# Reading a minibinder interface, mutation by mutation

The target is a DUF86 domain-containing protein from Cyanobacteriota.

Target sequence: MNSREAGYLWDMVEAITNIQEFIQDISLEEYSKSLLLQSAVERQLEILGEAARRIPDTFQQKHTKIDWRGIIGLRNIISHQYDQVQPEIVWNIITVRLSPLLEQLQSLLPPLPQ

Starting binder sequence: MSEKSRRADAKRPPRMRRQAAQIRRAFAEDLENIRDLPGYESIAESFADSVDESKDFGGLVDAFFEHQLRIAAVRSQ

This is the structural model for those sequences.
């Protein structure tokens, strides 16, 4: 794994951990009522998908437990081209799918220094 | 959008209808990118059925990610 690939993986980890911090102790009802929080989460999901998109296909093919296409496709879910994304869709993604993804990404990277 | 999908949407709450439309649009680009590959029609049909049969927003999200995995499998051939 070269330094560019590691950098993109760290960008993914950072985006996920930012989202988890943003929604700590937050309910779906609170999330649904906060356009500020929704905007912050959606921005981090864009960063996550863009970082995944920049990881080479050869690396992605070696790590098939990660749903690279799904992660890269997140931009299509959170796009505001036609209307505002429904918050329940985003809430499901960030509460159900990000923790398993974070574990997989962390298994590919050395532990952070304290 | 097929007549089957219109009938499915007619039976769901307006909020679910908007959620289904968003998931269909979100998958459309990735589906079109495999139009020339074997498996395109099977994936397209399976995705449409999964969205039509979904009972809540969780099922809609599952449909999206499950079919992204199928695209990845087809592209790796």
């Amino acid at each position: 794994m070269n330094s560019r690939e590691a950098g993109y993986l760290w960008d993914m980890v950072e985006a996920i951990t930012n989202i988890q911090e943003f929604i700590q102790d937050i309910s779906l009802e609170e999330y649904s009522k906060s356009l500020l929080l929704q905007s912050a989460v959606e921005r981090q999901l864009e960063i996550l998908g863009e970082a995944a998109r920049r990881i080479p296909d050869t690396f992605q093919q070696k790590h098939t437990k990660i749903d690279w296409r799904g992660i890269i496709g997140l931009r299509n879910i959170i796009s505001h081209q036609y209307d505002q994304v429904q918050p329940e869709i985003v809430w499901n993604i960030i509460t159900v799918r990000l923790s398993p993804l974070l574990e997989q990404l962390q298994s590919l990277l050395p532990p952070l220094p304290q | 959008m097929s007549e089957k999908s219109r009938r499915a949407d007619a039976k769901r709450p307006p909020r679910m209808r908007r959620q289904a439309a968003q998931i269909r649009r979100a998958f459309a680009e990735d589906l079109e990118n495999i139009r020339d590959l074997p498996g395109y029609e099977s994936i397209a049909e399976s995705f449409a059925d999964s969205v039509d049969e979904s009972k809540d927003f969780g099922g809609l999200v599952d449909a999206f990610f499950e079919h992204q995995l199928r695209i990845a499998a087809v592209r790796s051939q």

Structures and outcomes alike are computed rather than measured, with each effect drawn from comparing predicted interfaces.

## Step 1: A26T

Binder A26, in helix 2, rests against target N76 and I77, and its backbone hydrogen-bonds to N76. Is it true that A26T is predicted to bind more poorly than the starting design, our baseline?

Yes, far more poorly. The variant has no reliable placement on the target, perhaps because branched threonine needs more room than this close approach allows. Alanine stays.

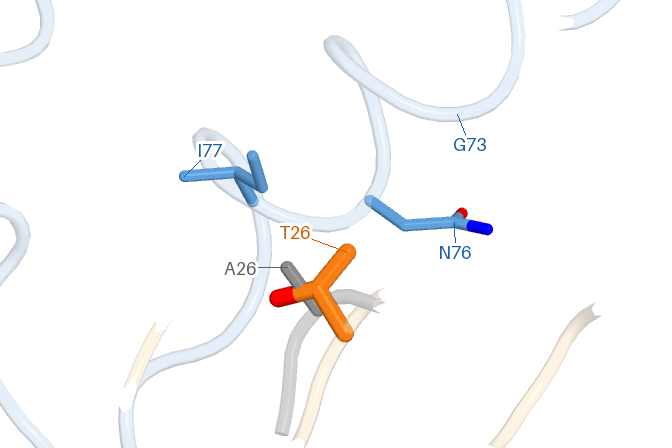
A26T near target G73, N76 and I77, with the old side chain gray, the new one orange and target residues blue. The close-ups each come from a single predicted structure, whose polar contacts are dashed; the discussion ignores those that don't recur across predictions.

## Step 2: L69G

Binder L69, in helix 4, touches target D67. What impact does L69G have on predicted binding strength?

Essentially none, so the baseline stands. Glycine makes no lasting target contact, which suggests that leucine's touch on a charged loop residue contributes little.

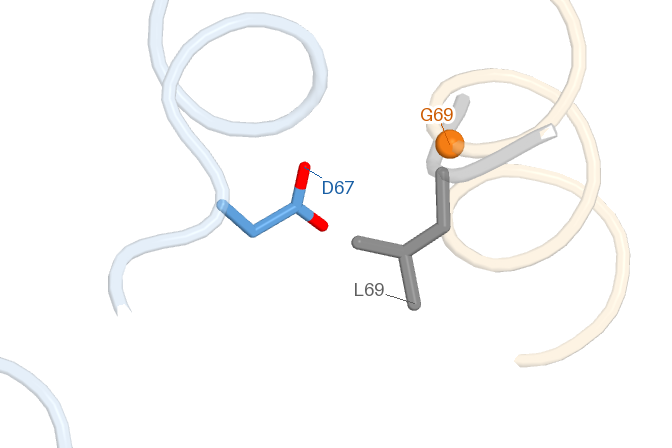
L69G beside target D67.

## Step 3: Q19K and Q22L

In helix 2, binder Q19 touches target Q86 and I89 and hydrogen-bonds to E88. Binder Q22 touches target V85 and hydrogen-bonds to D83 and the backbone of Q84 and Q86. What happens to affinity with Q19K and Q22L together?

Predicted affinity falls steeply, and both are dropped. No dependable bound arrangement emerges. Leucine cannot make glutamine's side-chain hydrogen bonds, a plausible cost, but the lysine may also matter.

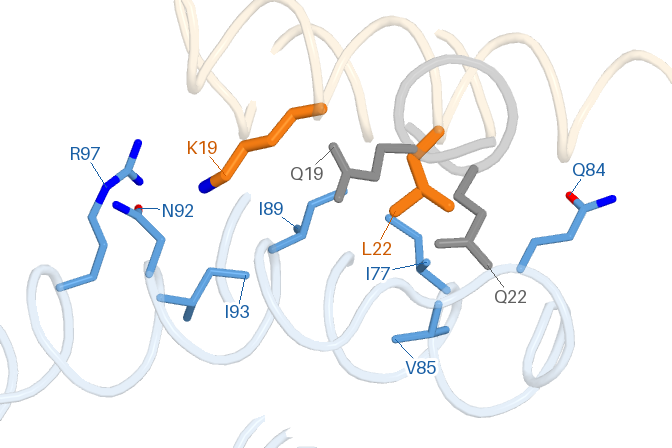
Q19K and Q22L with target residues including I77, Q84, V85 and I89.

## Step 4: E29Q

Binder E29, in helix 2, forms a salt bridge with target R75. Is binding better after E29Q, or not?

Not better: the prediction is about the same, and glutamate stays. The glutamine rests on target N76 instead, so this salt bridge seems dispensable.

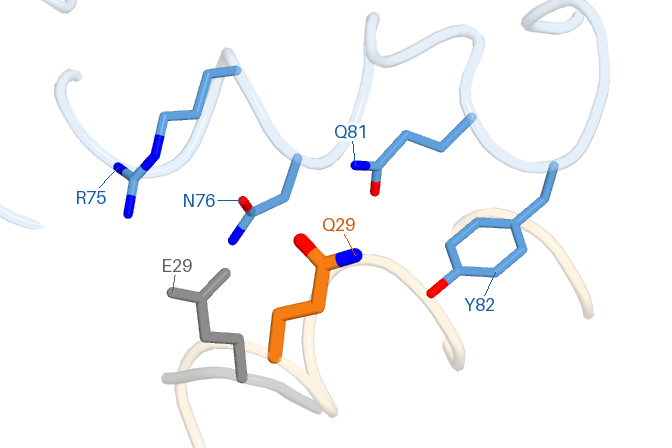
E29Q near target R75, N76, Q81 and Y82.

## Step 5: N33D

Binder N33, in helix 2, has no persistent target partner. Suppose a colleague expects N33D to bind more poorly than the baseline: would you agree?

In fact it is predicted to bind far more strongly, and it becomes the baseline. Aspartate forms a salt bridge with target R69, which already pairs with binder D30. Since the side chain's shape hardly changes, the added charge is the likely cause. Elsewhere, binder Q22 shifts a backbone hydrogen bond from target Q84 to I77, binder L60 reaches target I89, and binder F65 leaves target L74.

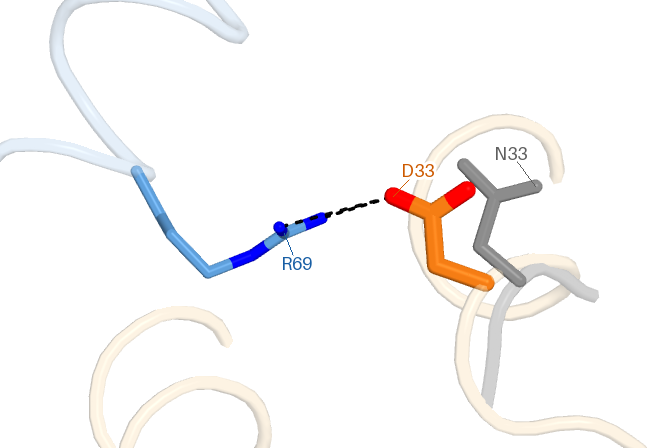
N33D beside target R69.

## Step 6: F65Y

Binder F65, in helix 4, lies against target G70, I93 and R97. How does F65Y affect binding strength?

Modelled strength decreases sharply, and phenylalanine stays. The binder's position becomes uncertain. Tyrosine adds only a hydroxyl, which may find neither space nor a hydrogen-bond partner on this largely nonpolar patch.

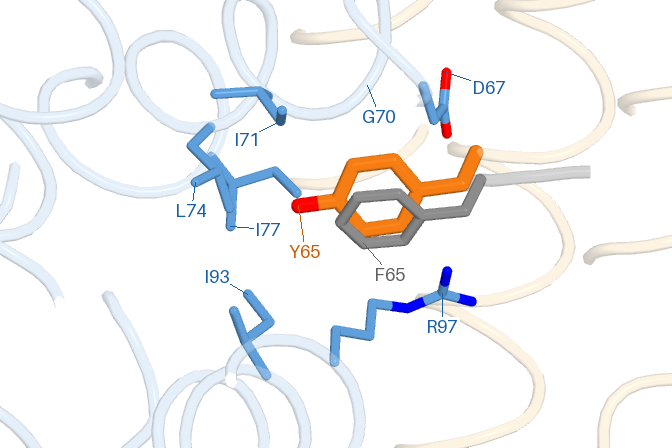
F65Y among target residues including G70, L74, I93 and R97.

## Step 7: F57I

Binder F57, in helix 4, contacts target E88 and N92. What happens to affinity when F57I is introduced?

Predicted affinity rises, and F57I joins the baseline. Isoleucine keeps both contacts and adds target I89, although binder L60 and V61 lose touch with that residue and binder Q19 loses its hydrogen bond to target E88. A smaller nonpolar side chain may fit this helix surface more comfortably than the aromatic ring.

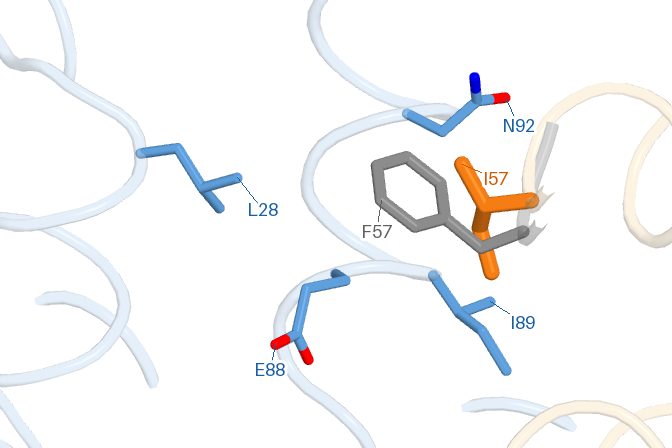
F57I near target L28, E88, I89 and N92.

## Step 8: Q22H and D30N

Binder Q22 now hydrogen-bonds to the backbone of target I77 and Q86 and touches V85, Q86 and I89. Binder D30, also in helix 2, pairs with target R69 and hydrogen-bonds to N76. Is binding better after Q22H with D30N, or not?

It is predicted to be much worse, and neither is kept. Histidine hydrogen-bonds to target D83 and the backbone of I77 and Q84. Asparagine keeps target N76 but loses the salt bridge. The missing charge is a reasonable suspect, though the two effects cannot be separated.

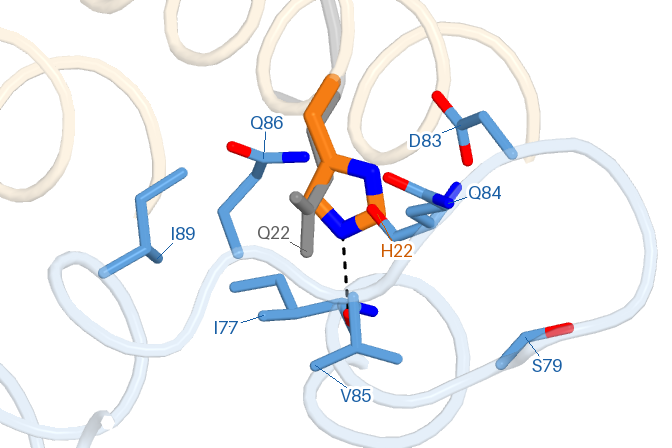
Q22H with target residues including I77, D83, Q84 and Q86.

## Step 9: Q22F

Binder Q22 still holds the backbone of target I77 and Q86. Is it true that Q22F binds more poorly than the baseline?

Yes, predicted binding weakens, so glutamine stays. The ring touches target I77, D83, V85, Q86 and I89 but makes no hydrogen bonds. Binder A26 loses target I77, while binder Q68 gains a hydrogen bond to target R69. Broader packing apparently cannot replace polar bonds to the target backbone.

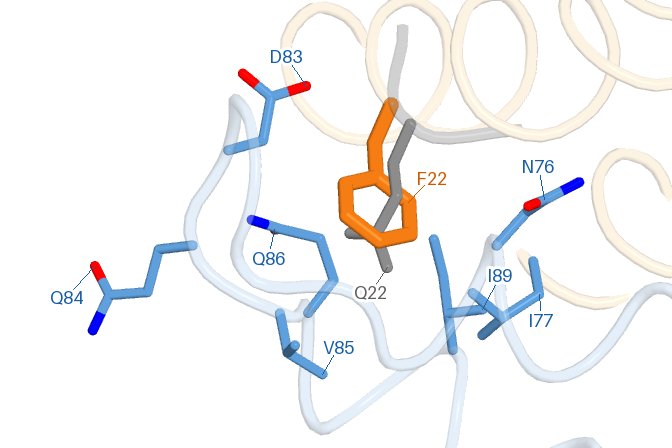
Q22F among target residues including I77, D83, V85, Q86 and I89.

## Step 10: Q68Y

Binder Q68, in helix 4, sits against target R69 and G70. What is the impact of Q68Y on binding strength?

Computed strength is largely unaffected, and the baseline stands. Tyrosine also reaches target G73, but target R69 loses its salt bridge with binder D33 and its contact with binder A72. Gain and loss may cancel.

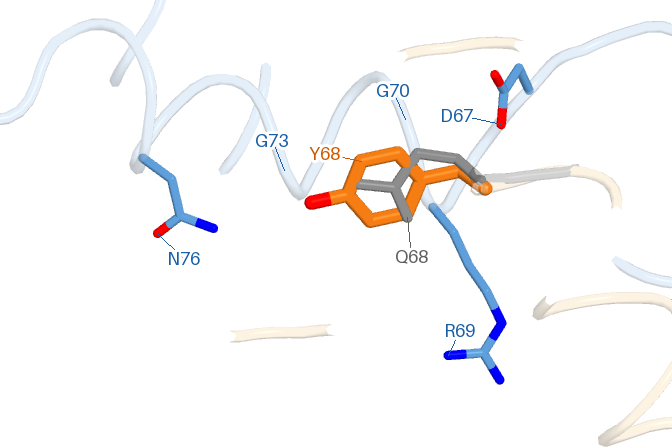
Q68Y near target residues including R69, G70 and G73.

## Step 11: I23W and D30Y

In helix 2, binder I23 touches target I89, while binder D30 bonds to target R69 and N76. Where does affinity go with I23W and D30Y?

Predicted affinity falls a long way, and both are discarded. No convincing complex forms in the prediction. Crowding from two large rings, the lost charge, or both could be responsible.

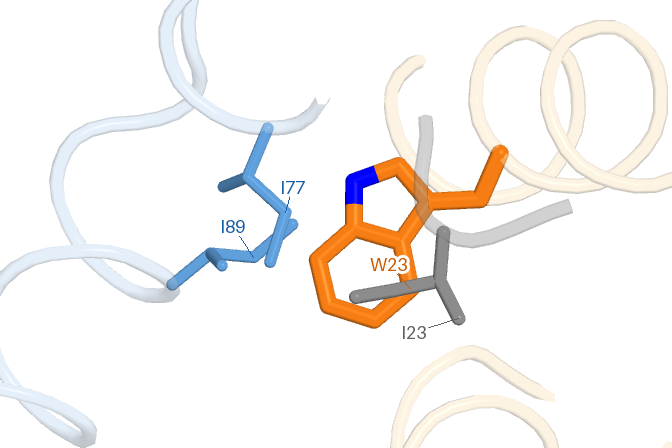
I23W laid onto the earlier design's pose, beside target I77 and I89.

## Step 12: I23Y

Consider binder I23 alone, still against target I89. Is binding better after I23Y, or not?

No, it is predicted to be far worse, and isoleucine stays. Again the binder cannot be placed reliably. Both variants at this position are consistent with a nonpolar space too tight for a large aromatic.

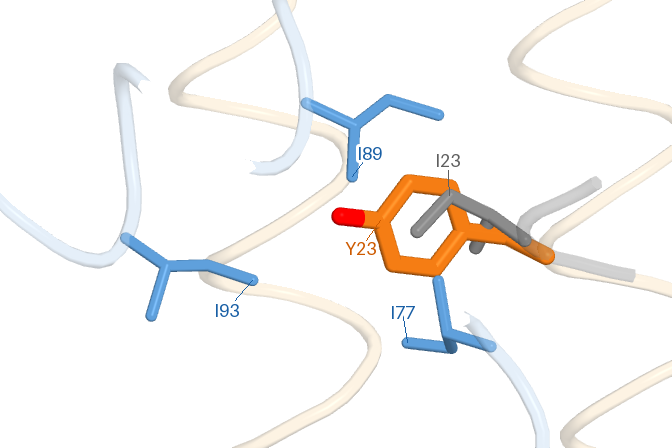
I23Y near target I77, I89 and I93.

## Step 13: I57P and R75L

Binder I57 touches target E88, I89 and N92. Farther along helix 4, binder R75 sits near target R69, positive beside positive. Would you side with a colleague who expects I57P with R75L to weaken binding?

The prediction is stronger binding, and both enter the baseline. Proline touches only target E88, while leucine lies against target R69. Binder Q19 regains its hydrogen bond to target E88, binder I23 reaches target I77, and the backbone of binder D30 bonds to target R69. Relief of charge repulsion is plausible, and proline is often tolerated near a helix's start, but neither mutation can be credited alone.

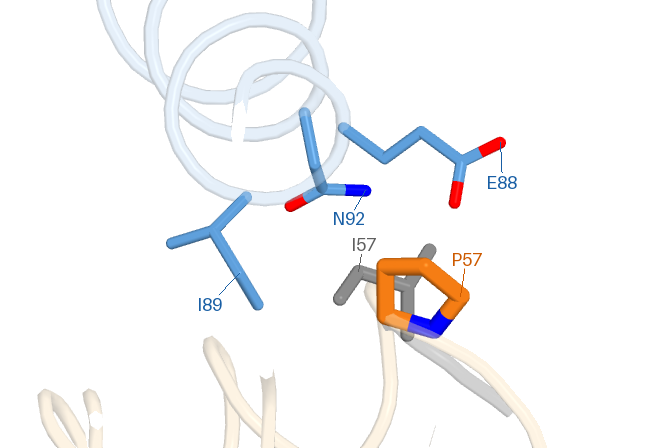
I57P beside target E88, I89 and N92.

## Step 14: F64W and F65Y

In helix 4, binder F64 covers target G70, G73 and I77, and binder F65 meets target G70, I93 and R97. What do F64W and F65Y do to binding strength?

Predicted strength decreases greatly, so both phenylalanines stay. Tryptophan adds target L74, tyrosine loses target I93, and binder R25 leaves target Y82. F65Y was damaging alone and may explain this result, leaving tryptophan's own effect unknown.

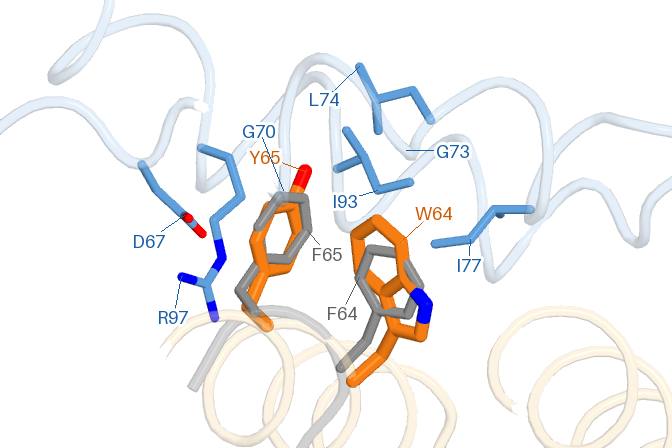
F64W and F65Y with target residues including G70, G73, L74 and I93.

## Step 15: A72Q

Binder A72, in helix 4, touches target R69. What happens to affinity with A72Q?

Predicted affinity holds steady, and alanine stays. Glutamine keeps the contact and adds hydrogen bonds to the backbone of target I66, W68 and R69. These contacts do not explain the flat result; perhaps shedding water and immobilizing the side chain offset them.

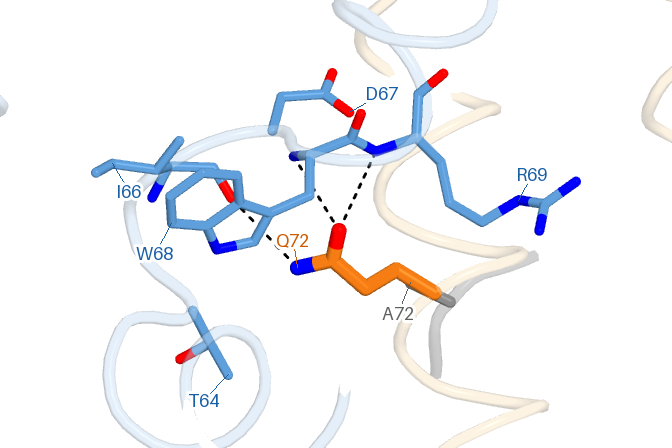
A72Q near target residues including I66, W68 and R69.

## Step 16: D33E and F64Q

Binder D33 pairs with target R69, and binder F64 lies over target G70, G73 and I77. Does binding improve after D33E with F64Q, or not?

It is predicted to be much worse, with no trustworthy bound structure, and neither is kept. Glutamate may overshoot the arginine, and polar glutamine may cover the glycines poorly; either could contribute.

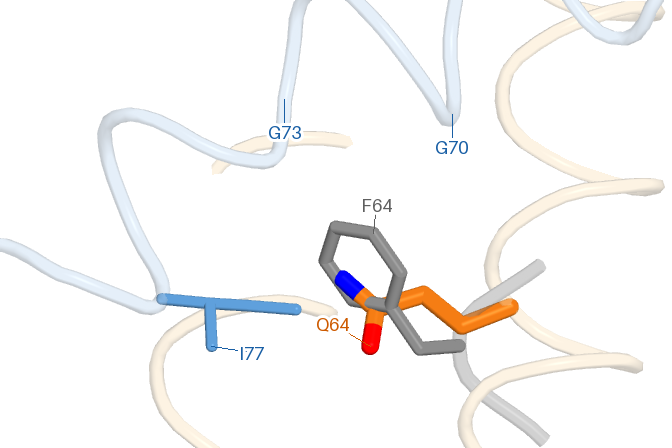
F64Q laid onto the earlier design's pose, beside target G70, G73 and I77.

## Step 17: Q19Y

Binder Q19 touches target Q86 and I89 and hydrogen-bonds to E88. Is it true that Q19Y binds more poorly than the baseline?

No, predicted binding is comparable, and glutamine stays. Tyrosine preserves those interactions, which probably explains the tolerance, and also leans on target E88. Binder R15 loses its salt bridge to that glutamate, while binder F65 gains target D67.

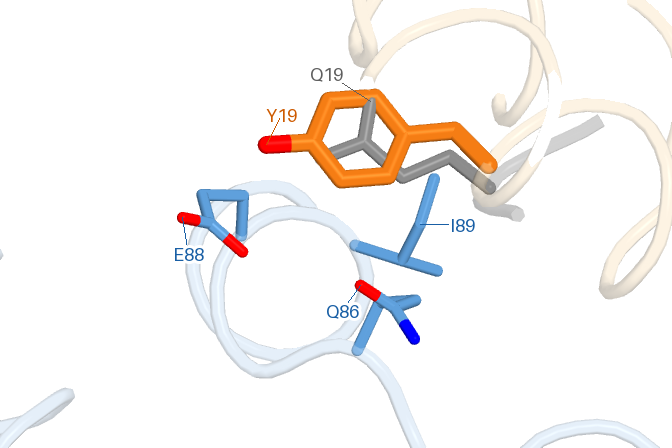
Q19Y near target Q86, E88 and I89.

## What this target wants from a binder

The best design is the baseline from step 13. It carries N33D, F57P (by way of isoleucine) and R75L, and is predicted to bind far better than the start, with a confidently modelled interface.

Final binder sequence: MSEKSRRADAKRPPRMRRQAAQIRRAFAEDLEDIRDLPGYESIAESFADSVDESKDPGGLVDAFFEHQLRIAAVLSQ

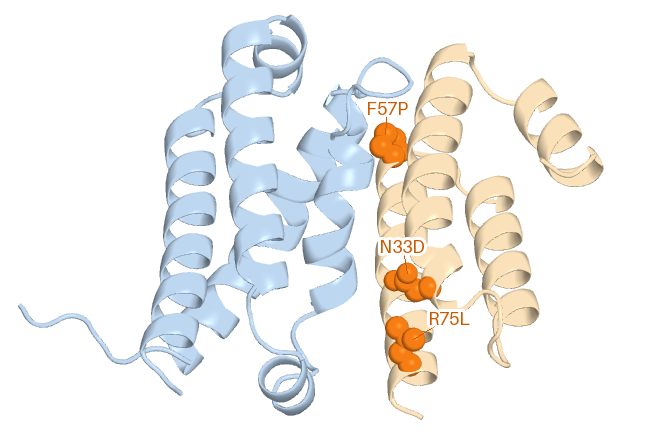
The whole final complex, target pale blue and binder pale orange, with the side chains changed by N33D, F57P and R75L as orange spheres.

On binder helix 2, the predictions favor aspartates at 30 and 33 facing target R69, glutamine at 22 to hydrogen-bond to the target backbone, and compact nonpolar residues near target I77: isoleucine at 23 and alanine at 26.

On helix 4, they favor phenylalanines at 64 and 65 over the target patch of G70, G73, I77 and I93, with the clearer evidence for 65. Binder position 57 prefers something smaller than phenylalanine, and proline there does well together with leucine at 75. Binder positions 19, 29, 68, 69 and 72 tolerate the mutations tried.

The predictions argue against extra bulk at binder 23 or 26, a hydroxyl at 65, a nonpolar residue at 22 and, less certainly, losing the negative charge at 30. Extra contacts alone do not guarantee better predicted binding.